# Side-chain swaps in a nanobody against a KARI Rossmann domain protein

The target was a KARI N-terminal Rossmann domain-containing protein from Paenibacillaceae.

Target sequence: MMAIQKELRGKTVAVLGYSEDGADYAKHLREQGVKVVIGLREVDTMWPQAERDGFRVMNLWNAVGASDIIQVW

Starting nanobody, numbered sequentially rather than by an antibody scheme: QVQLVESGGGLVQPGGSLRLSCVASGFSISSPSVTLLGWFRQAPGKEREGLSLILYPGGTTTSYSDSVKGRFTISRDNAKNTVYLQMNSLKPEDTAVYYCVANPIPGGLAFRYWGQGTQVTVSS

In silico complex, binder last:
């Protein structure tokens, strides 16, 4: 059990940005059972891809407001 | 420890201006580990609403919500470890408690921190 997973128990992580690295990070967290939301600008062309990958996607402000931990990619 | 303290709120007439300050302690707002600074507000009976964010993944990016775009300006003074919100052309619907937000990374996790809030009241 990794130390990162212990501190993330019951927490929601916002991943702001859905680049290749951001998407990989978000998928890794989801595989570990961590709650993840994707935060994007409304005009971001990656919005549909993040939804197709099964994530809840929000605008940046809503993602920040709904999360405990914010990772900017 | 990490603390954010807002000030500069008060009573102002419609069309007026205010500048809010958010003084950070426990971390430097200019640290490369800080990737988010911003302002939210909360009116009575409503959820917190995002107003403005500065994001730093390799650079500076400023965003504004549509409700304040053109009227509000986020800025910072690294020497004073302070984030500002300049609010112009204030309207009664801007009445709310205003909070600053930051995500310092003091160990690999970027927990989001809120300030205590400062009240802004726009009324005749």
């Amino acid at each position: 059990m990794m130390a990162i997973q212990k501190e993330l128990r019951g927490k929601t992580v916002a991943v702001l940005g859905y680049s290749e690295d951001g998407a990989d990070y978000a998928k890794h967290l989801r595989e570990q059972g961590v709650k993840v939301v994707i935060g994007l600008r409304e005009v971001d062309t990656m919005w549909p891809q993040a939804e197709r990958d099964g994530f809840r996607v929000m605008n940046l402000w809503n993602a920040v407001g709904a999360s405990d931990i914010i990772q900017v990619w | 420890q990490v603390q954010l303290v807002e000030s500069g709120g008060g009573l102002v007439q419609p069309g007026g201006s205010l500048r809010l300050s958010c003084v950070a302690s426990g971390f430097s707002i200019s640290s490369p580990s800080v990737t988010l600074l911003g302002w939210f507000r909360q009116a009575p009976g409503k959820e917190r609403e995002g107003l403005s964010l500065i994001l730093y993944p390799g650079g500076t990016t400023t965003s504004y919500s549509d409700s304040v775009k053109g009227r509000f300006t986020i800025s910072r003074d690294n020497a004073k470890n302070t984030v500002y919100l300049q609010m112009n052309s204030l309207k009664p619907e801007d009445t709310a408690v205003y909070y600053c937000v930051a995500n310092p990374i003091p160990g690999g996790l970027a927990f989001r921190y809120w300030g205590q809030g400062t009240q802004v009241t726009v009324s005749s």

All structures and binding outcomes below were computed, and none were measured.

1. Introducing L109→K + A110→L gave looser predicted binding than the starting design, which remained the baseline. In the binder's CDR3 loop, L109 had rested against target E7 and L8, while A110 shared a backbone hydrogen bond with target I70. The variant could not be placed reliably on the target. Lost hydrophobic packing or crowding beside the target strand could have been responsible.

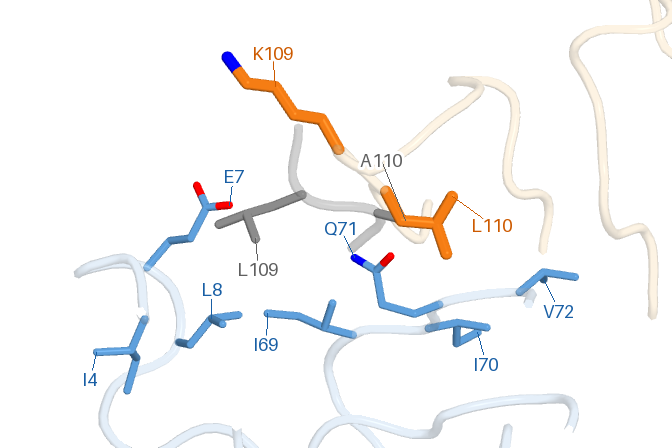
L109→K + A110→L near target E7, L8 and I70, with old side chains gray, new ones orange and target residues blue. Here and below, any dashes link polar atoms that lie close in one sampled model; the text follows the consensus of the predictions, so the two can differ.

2. The predicted effect of L53→P was a reduction in binding against the baseline. L53, in CDR2, had lain against W61 on a target helix, and no dependable pose emerged with proline. Proline lacks leucine's reach and constrains the backbone, so it may have disturbed both the contact and the local fold.

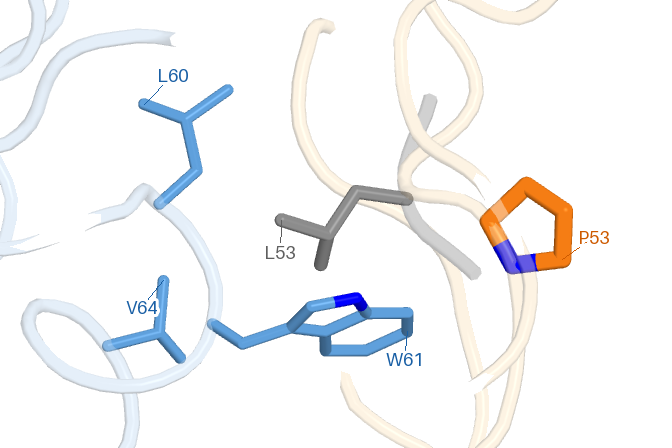
L53→P beside target L60, W61 and V64.

3. Relative to the baseline, P57→H + A110→G was predicted to favor complex formation strongly. In CDR2, position 57 traded a contact with target V72 for one with W73. G110 kept the backbone bond to target I70, and the binder's L109 gained a backbone hydrogen bond to target Q71. Either swap might have helped its loop settle by freeing the backbone. Both were carried into the new baseline.

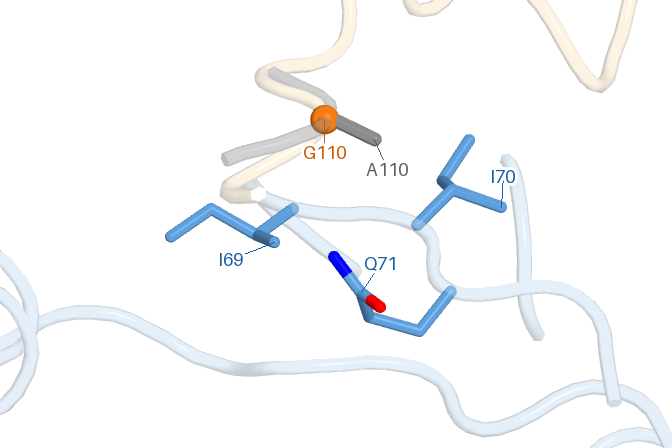
A110→G alongside target I69, I70 and Q71.

4. For H57→G, the prediction was binding on par with the baseline, so histidine stayed. Its contact with target W73 gave way to a glancing touch on V72. The histidine ring thus seemed dispensable, suggesting that the previous gain came from removing proline, from G110, or from both.

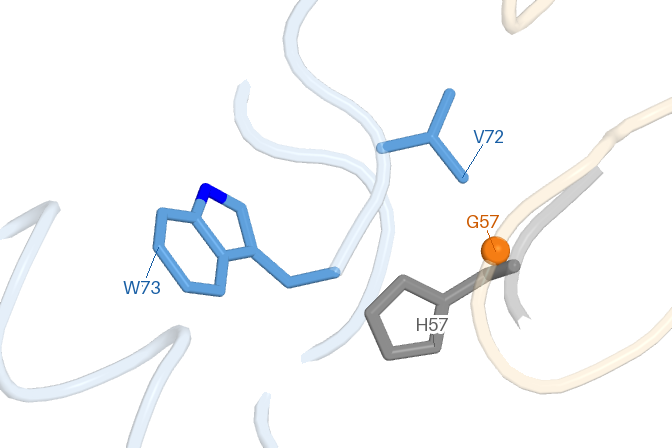
H57→G next to target V72 and W73.

5. Built from the baseline, the N103→W variant was modelled as a much weaker binder. The N103 side chain in CDR3 had hydrogen-bonded to the backbone of target I70, and the variant had no convincing bound arrangement. The large indole probably could not fit where a compact amide had met the strand.

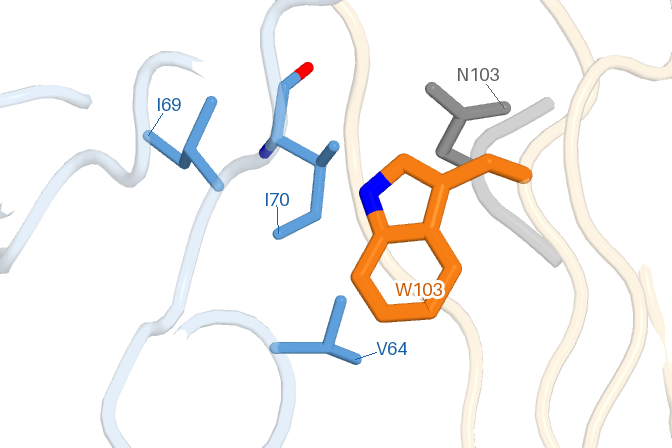
N103→W near target V64, I69 and I70.

6. With Y56→G + R112→D, predicted binding became far looser than the baseline's. Y56 in CDR2 had only grazed target V72. R112 in CDR3 had hydrogen-bonded to the backbone of target V64, G65 and S67, packed against V64 and I70, and paired its own backbone with D68. No trustworthy pose remained. Aspartate would be poorly suited to the carbonyl oxygens at this helix end, although losing the tyrosine could also have mattered.

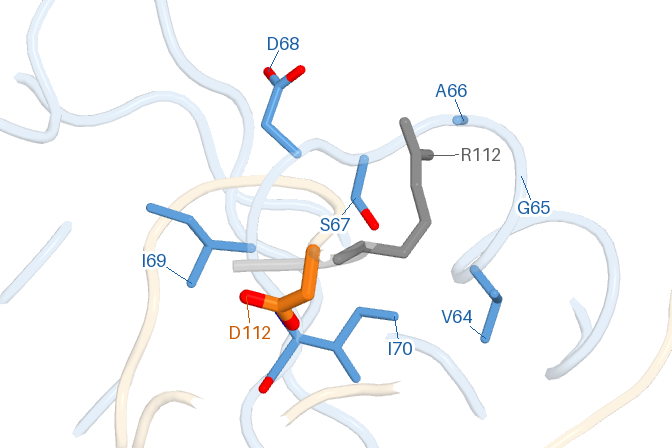
R112→D laid onto the earlier design's pose, beside target V64, G65, S67 and D68.

7. Judged against the baseline, the effect of R112→N was a large reduction in predicted binding. The complex again could not be modelled with confidence, this time with only the arginine changed. Asparagine can donate hydrogen bonds, but it is short and neutral. Engaging the backbone of target V64, G65 and S67 seemed to require length, positive charge, or both.

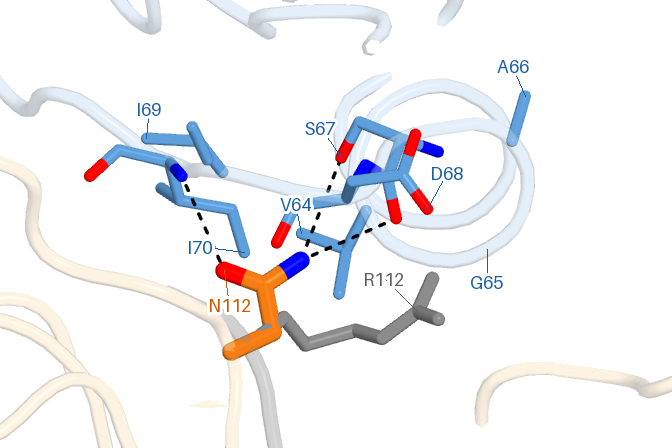
R112→N near target V64, G65, S67 and I70.

8. In the predictions, G108→Y + F111→I strongly disfavored complex formation relative to the baseline. In CDR3, G108 had brushed target Q71 and F111 had leaned on target I69, but the variant's placement was uncertain. The loop may have needed glycine's flexibility or been strained by the branched isoleucine, and the pair could not distinguish these causes.

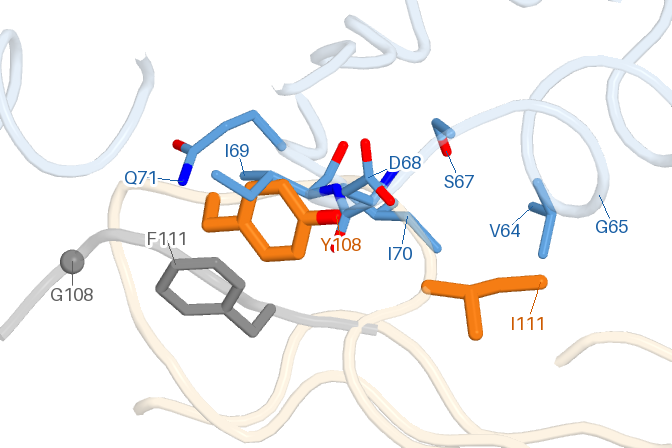
G108→Y + F111→I laid onto the earlier design's pose, near target I69, I70 and Q71.

9. L53→M yielded a binder expected to be about as tight as the baseline, and leucine was retained. Methionine kept the contact with target W61 and also reached L60, while binder L36 picked up target V64. This helical patch apparently accepted either flexible hydrophobic side chain, with no clear reward for the added contacts.

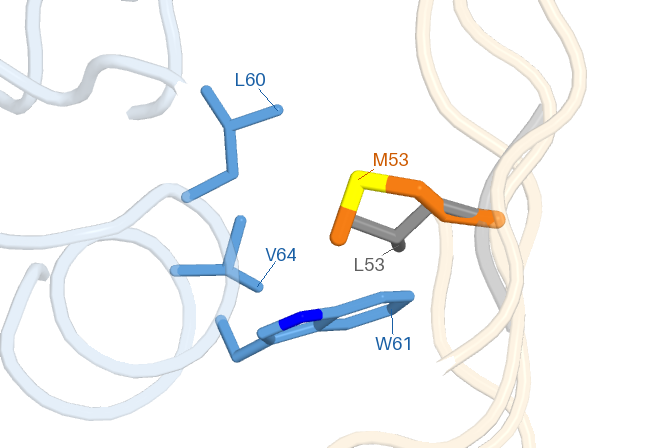
L53→M among target L60, W61 and V64.

10. The T35→L + H57→L variant was computed to bind far more weakly than the baseline. T35 in CDR1 had sat against target V72 and H57 against target W73, and the variant found no reliable pose. Since glycine had been tolerated at 57, losing histidine alone was an unlikely explanation. A poorly fitting leucine at either position was more plausible.

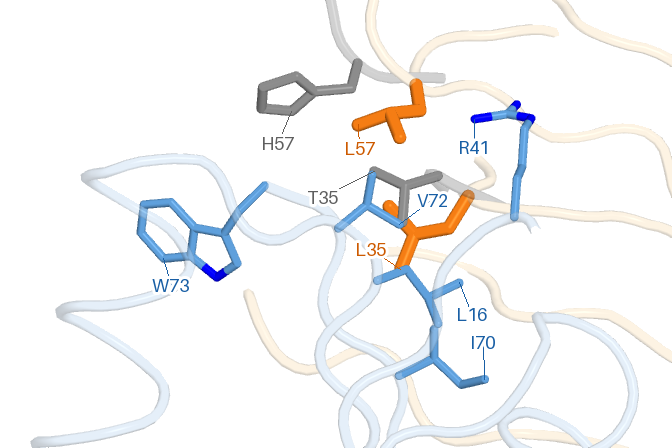
T35→L + H57→L around target I70, V72 and W73.

11. Introducing L109→E + G110→V greatly loosened predicted binding compared with the baseline. L109 had touched target I4 and E7 and made a backbone hydrogen bond to Q71, while G110 had paired with target I70. No bound structure was well supported afterward. Glutamate might have been repelled by E7, and valine might have obstructed the backbone pairing.

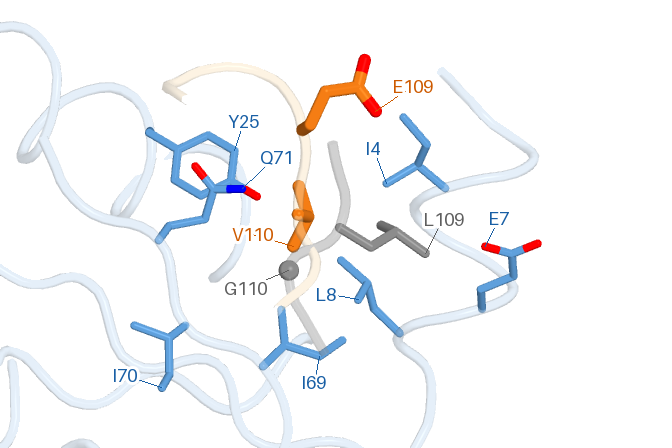
L109→E + G110→V near target I4, E7, I70 and Q71.

12. The predicted effect of L55→I + R112→K was neutral, and the baseline stood. Isoleucine preserved the CDR2 contact with target V72. Lysine reproduced arginine's contacts, including the hydrogen bonds to target V64, G65 and S67, although binder L109 lost touch with target E7. This supported the inference that a long, positive side chain suited the helix end, where exposed carbonyls carry partial negative charge.

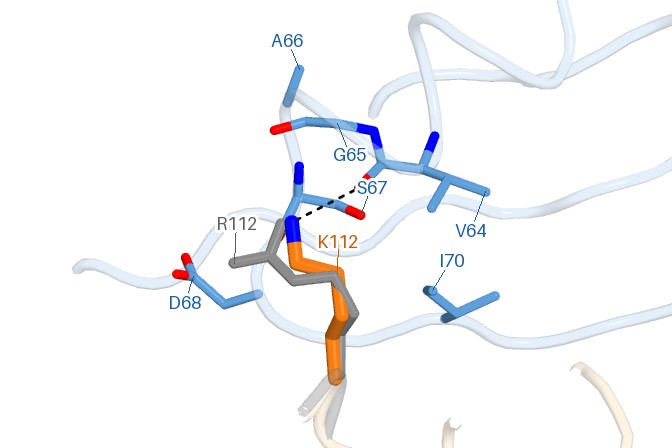
R112→K beside target V64, G65, S67 and D68.

13. Relative to the baseline, P106→R was predicted to favor complex formation, and it was carried forward. Neither residue at this CDR3 position made a persistent target contact. Nearby, a backbone hydrogen bond to target Q71 shifted from binder L109 to G110. Replacing proline may have relaxed the loop, but direct contacts did not explain the gain.

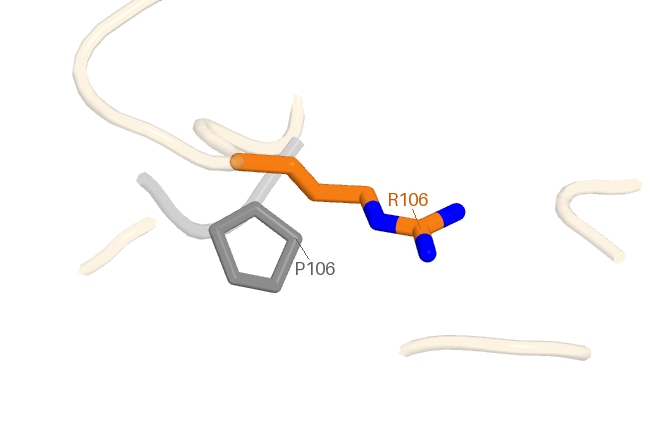
P106→R, with no target residue close enough to be drawn.

14. For G110→K, the prediction was much looser binding than the baseline's. Glycine had made backbone hydrogen bonds with target I70 and Q71, and lysine left the pose unresolved. As with the earlier pairs containing leucine or valine here, the result suggested that the close approach of the two backbones left little room for a side chain.

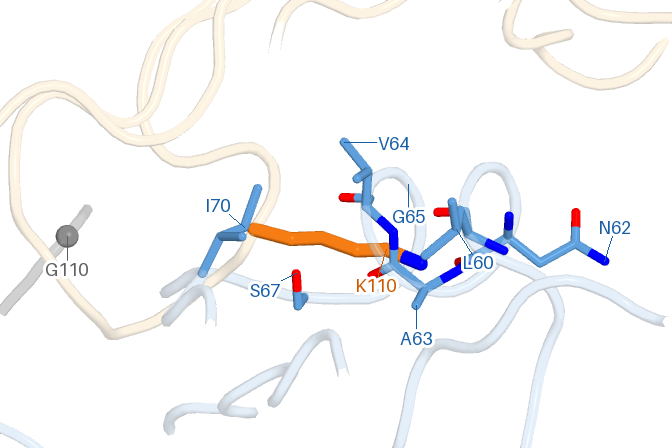
G110→K laid onto the earlier design's pose, with target V64, S67 and I70.

15. Built from the baseline, the L109→Y + F111→R variant was the stronger predicted binder and became the new baseline. Tyrosine retained the packing against target E7 and L8, added I69, and hydrogen-bonded to Q5. R111 gave up phenylalanine's contacts with target E7 and I69 and lay near the like-charged K11, while binder G108 lost a backbone hydrogen bond to target Q71. Tyrosine's ring and hydroxyl may have outweighed these costs, but neither swap was tested alone.

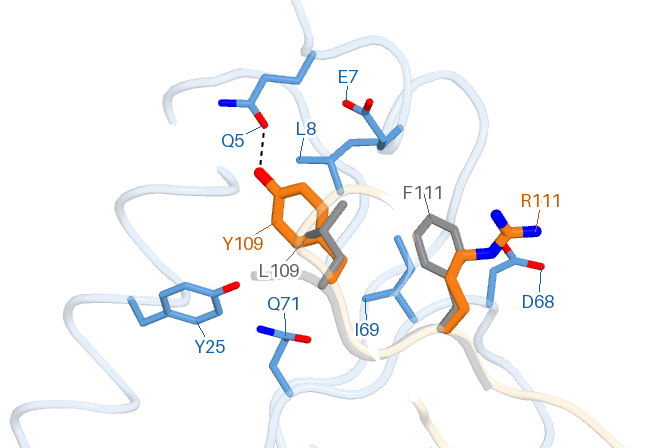
L109→Y + F111→R near target Q5, E7, L8 and I69.

16. With G107→D, modelled binding became far looser than the baseline's. This CDR3 glycine had lightly touched target E7, so aspartate brought two negative charges together. The backbone hydrogen bond to target Q71 also moved from binder G110 to Y109. Repulsion was a likely cause, perhaps compounded by lost flexibility.

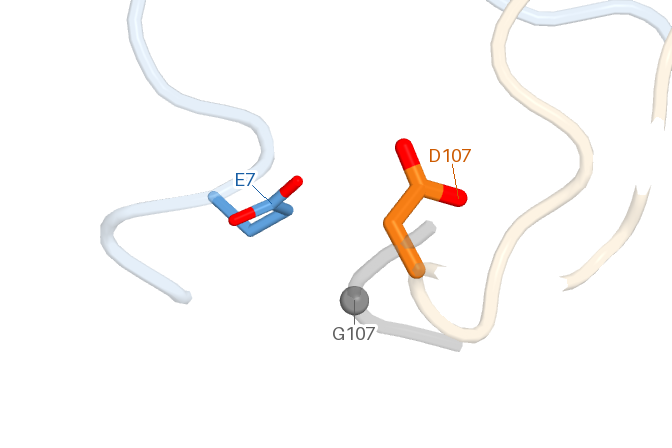
G107→D beside target E7.

17. The computed effect of N103→T was a large reduction in binding against the baseline. Threonine touched target I70 but did not make asparagine's hydrogen bond to its backbone. Binder T35, H57 and Y109 also lost their packing against target V72, W73 and E7, respectively. Together with N103→W, this suggested that the amide helped position the wider interface.

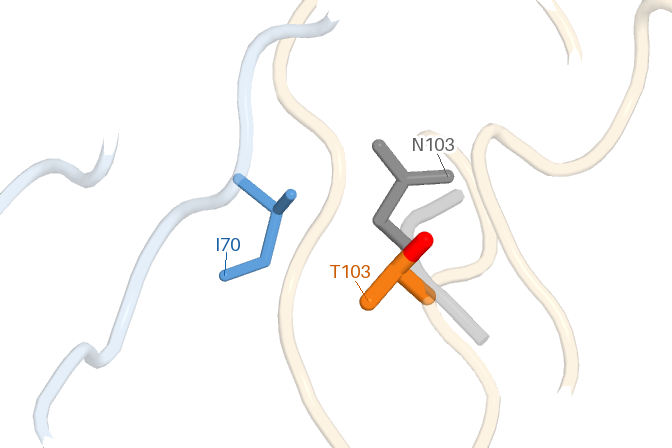
N103→T next to target I70.

18. Relative to the baseline, L55→F + H57→L was predicted to disfavor complex formation strongly. L55 had nestled against target L16 and V72, whereas phenylalanine met L60 instead. L57 touched target V72 and W73 but lacked histidine's hydrogen bond to the V72 backbone. Extra bulk at 55 or an unsuitable leucine at 57 could have upset the seating of CDR2.

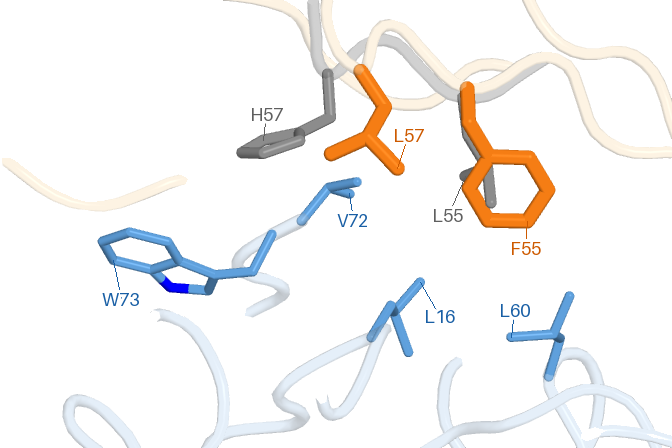
L55→F + H57→L among target L16, L60, V72 and W73.

The best design overall came from trial 15. It carried P57→H + P106→R + L109→Y + A110→G + F111→R and was predicted to bind far better than the start.

Final sequence: QVQLVESGGGLVQPGGSLRLSCVASGFSISSPSVTLLGWFRQAPGKEREGLSLILYHGGTTTSYSDSVKGRFTISRDNAKNTVYLQMNSLKPEDTAVYYCVANPIRGGYGRRYWGQGTQVTVSS

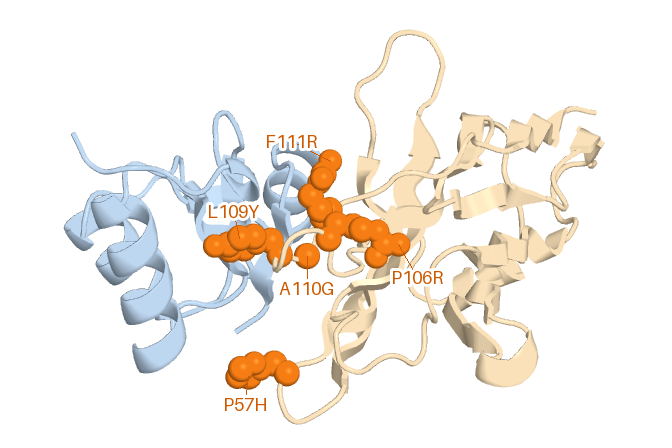
The whole final complex, with the target pale blue, the binder pale orange and side chains that differ from the start as orange spheres.

The predictions favored a binder whose CDR3 hydrogen-bonded to the target backbone between V64 and I70. That meant asparagine at binder position 103, glycine at 110, and a long, positive side chain, arginine or lysine, at 112. Tyrosine at 109, spanning target Q5, E7, L8 and I69, was favored together with arginine at 111. Arginine was also preferred to proline at 106, without a direct contact to explain it.

Hydrophobic packing completed the modelled interface. Leucine or methionine at binder position 53 suited target W61, and leucine or isoleucine at 55 suited target V72, while histidine and glycine fared alike at 57. Binder L36 and F40 covered target I70, W61 and V64 but were never varied.

The predictions argued against proline at binder position 53, tryptophan or threonine at 103, an acid at 107, bulk at 110, and a short side chain at 112. Leucine at 35 or 57, phenylalanine at 55, tyrosine at 108, a charge at 109 and isoleucine at 111 appeared only in unfavorable pairs, so their individual costs remained uncertain.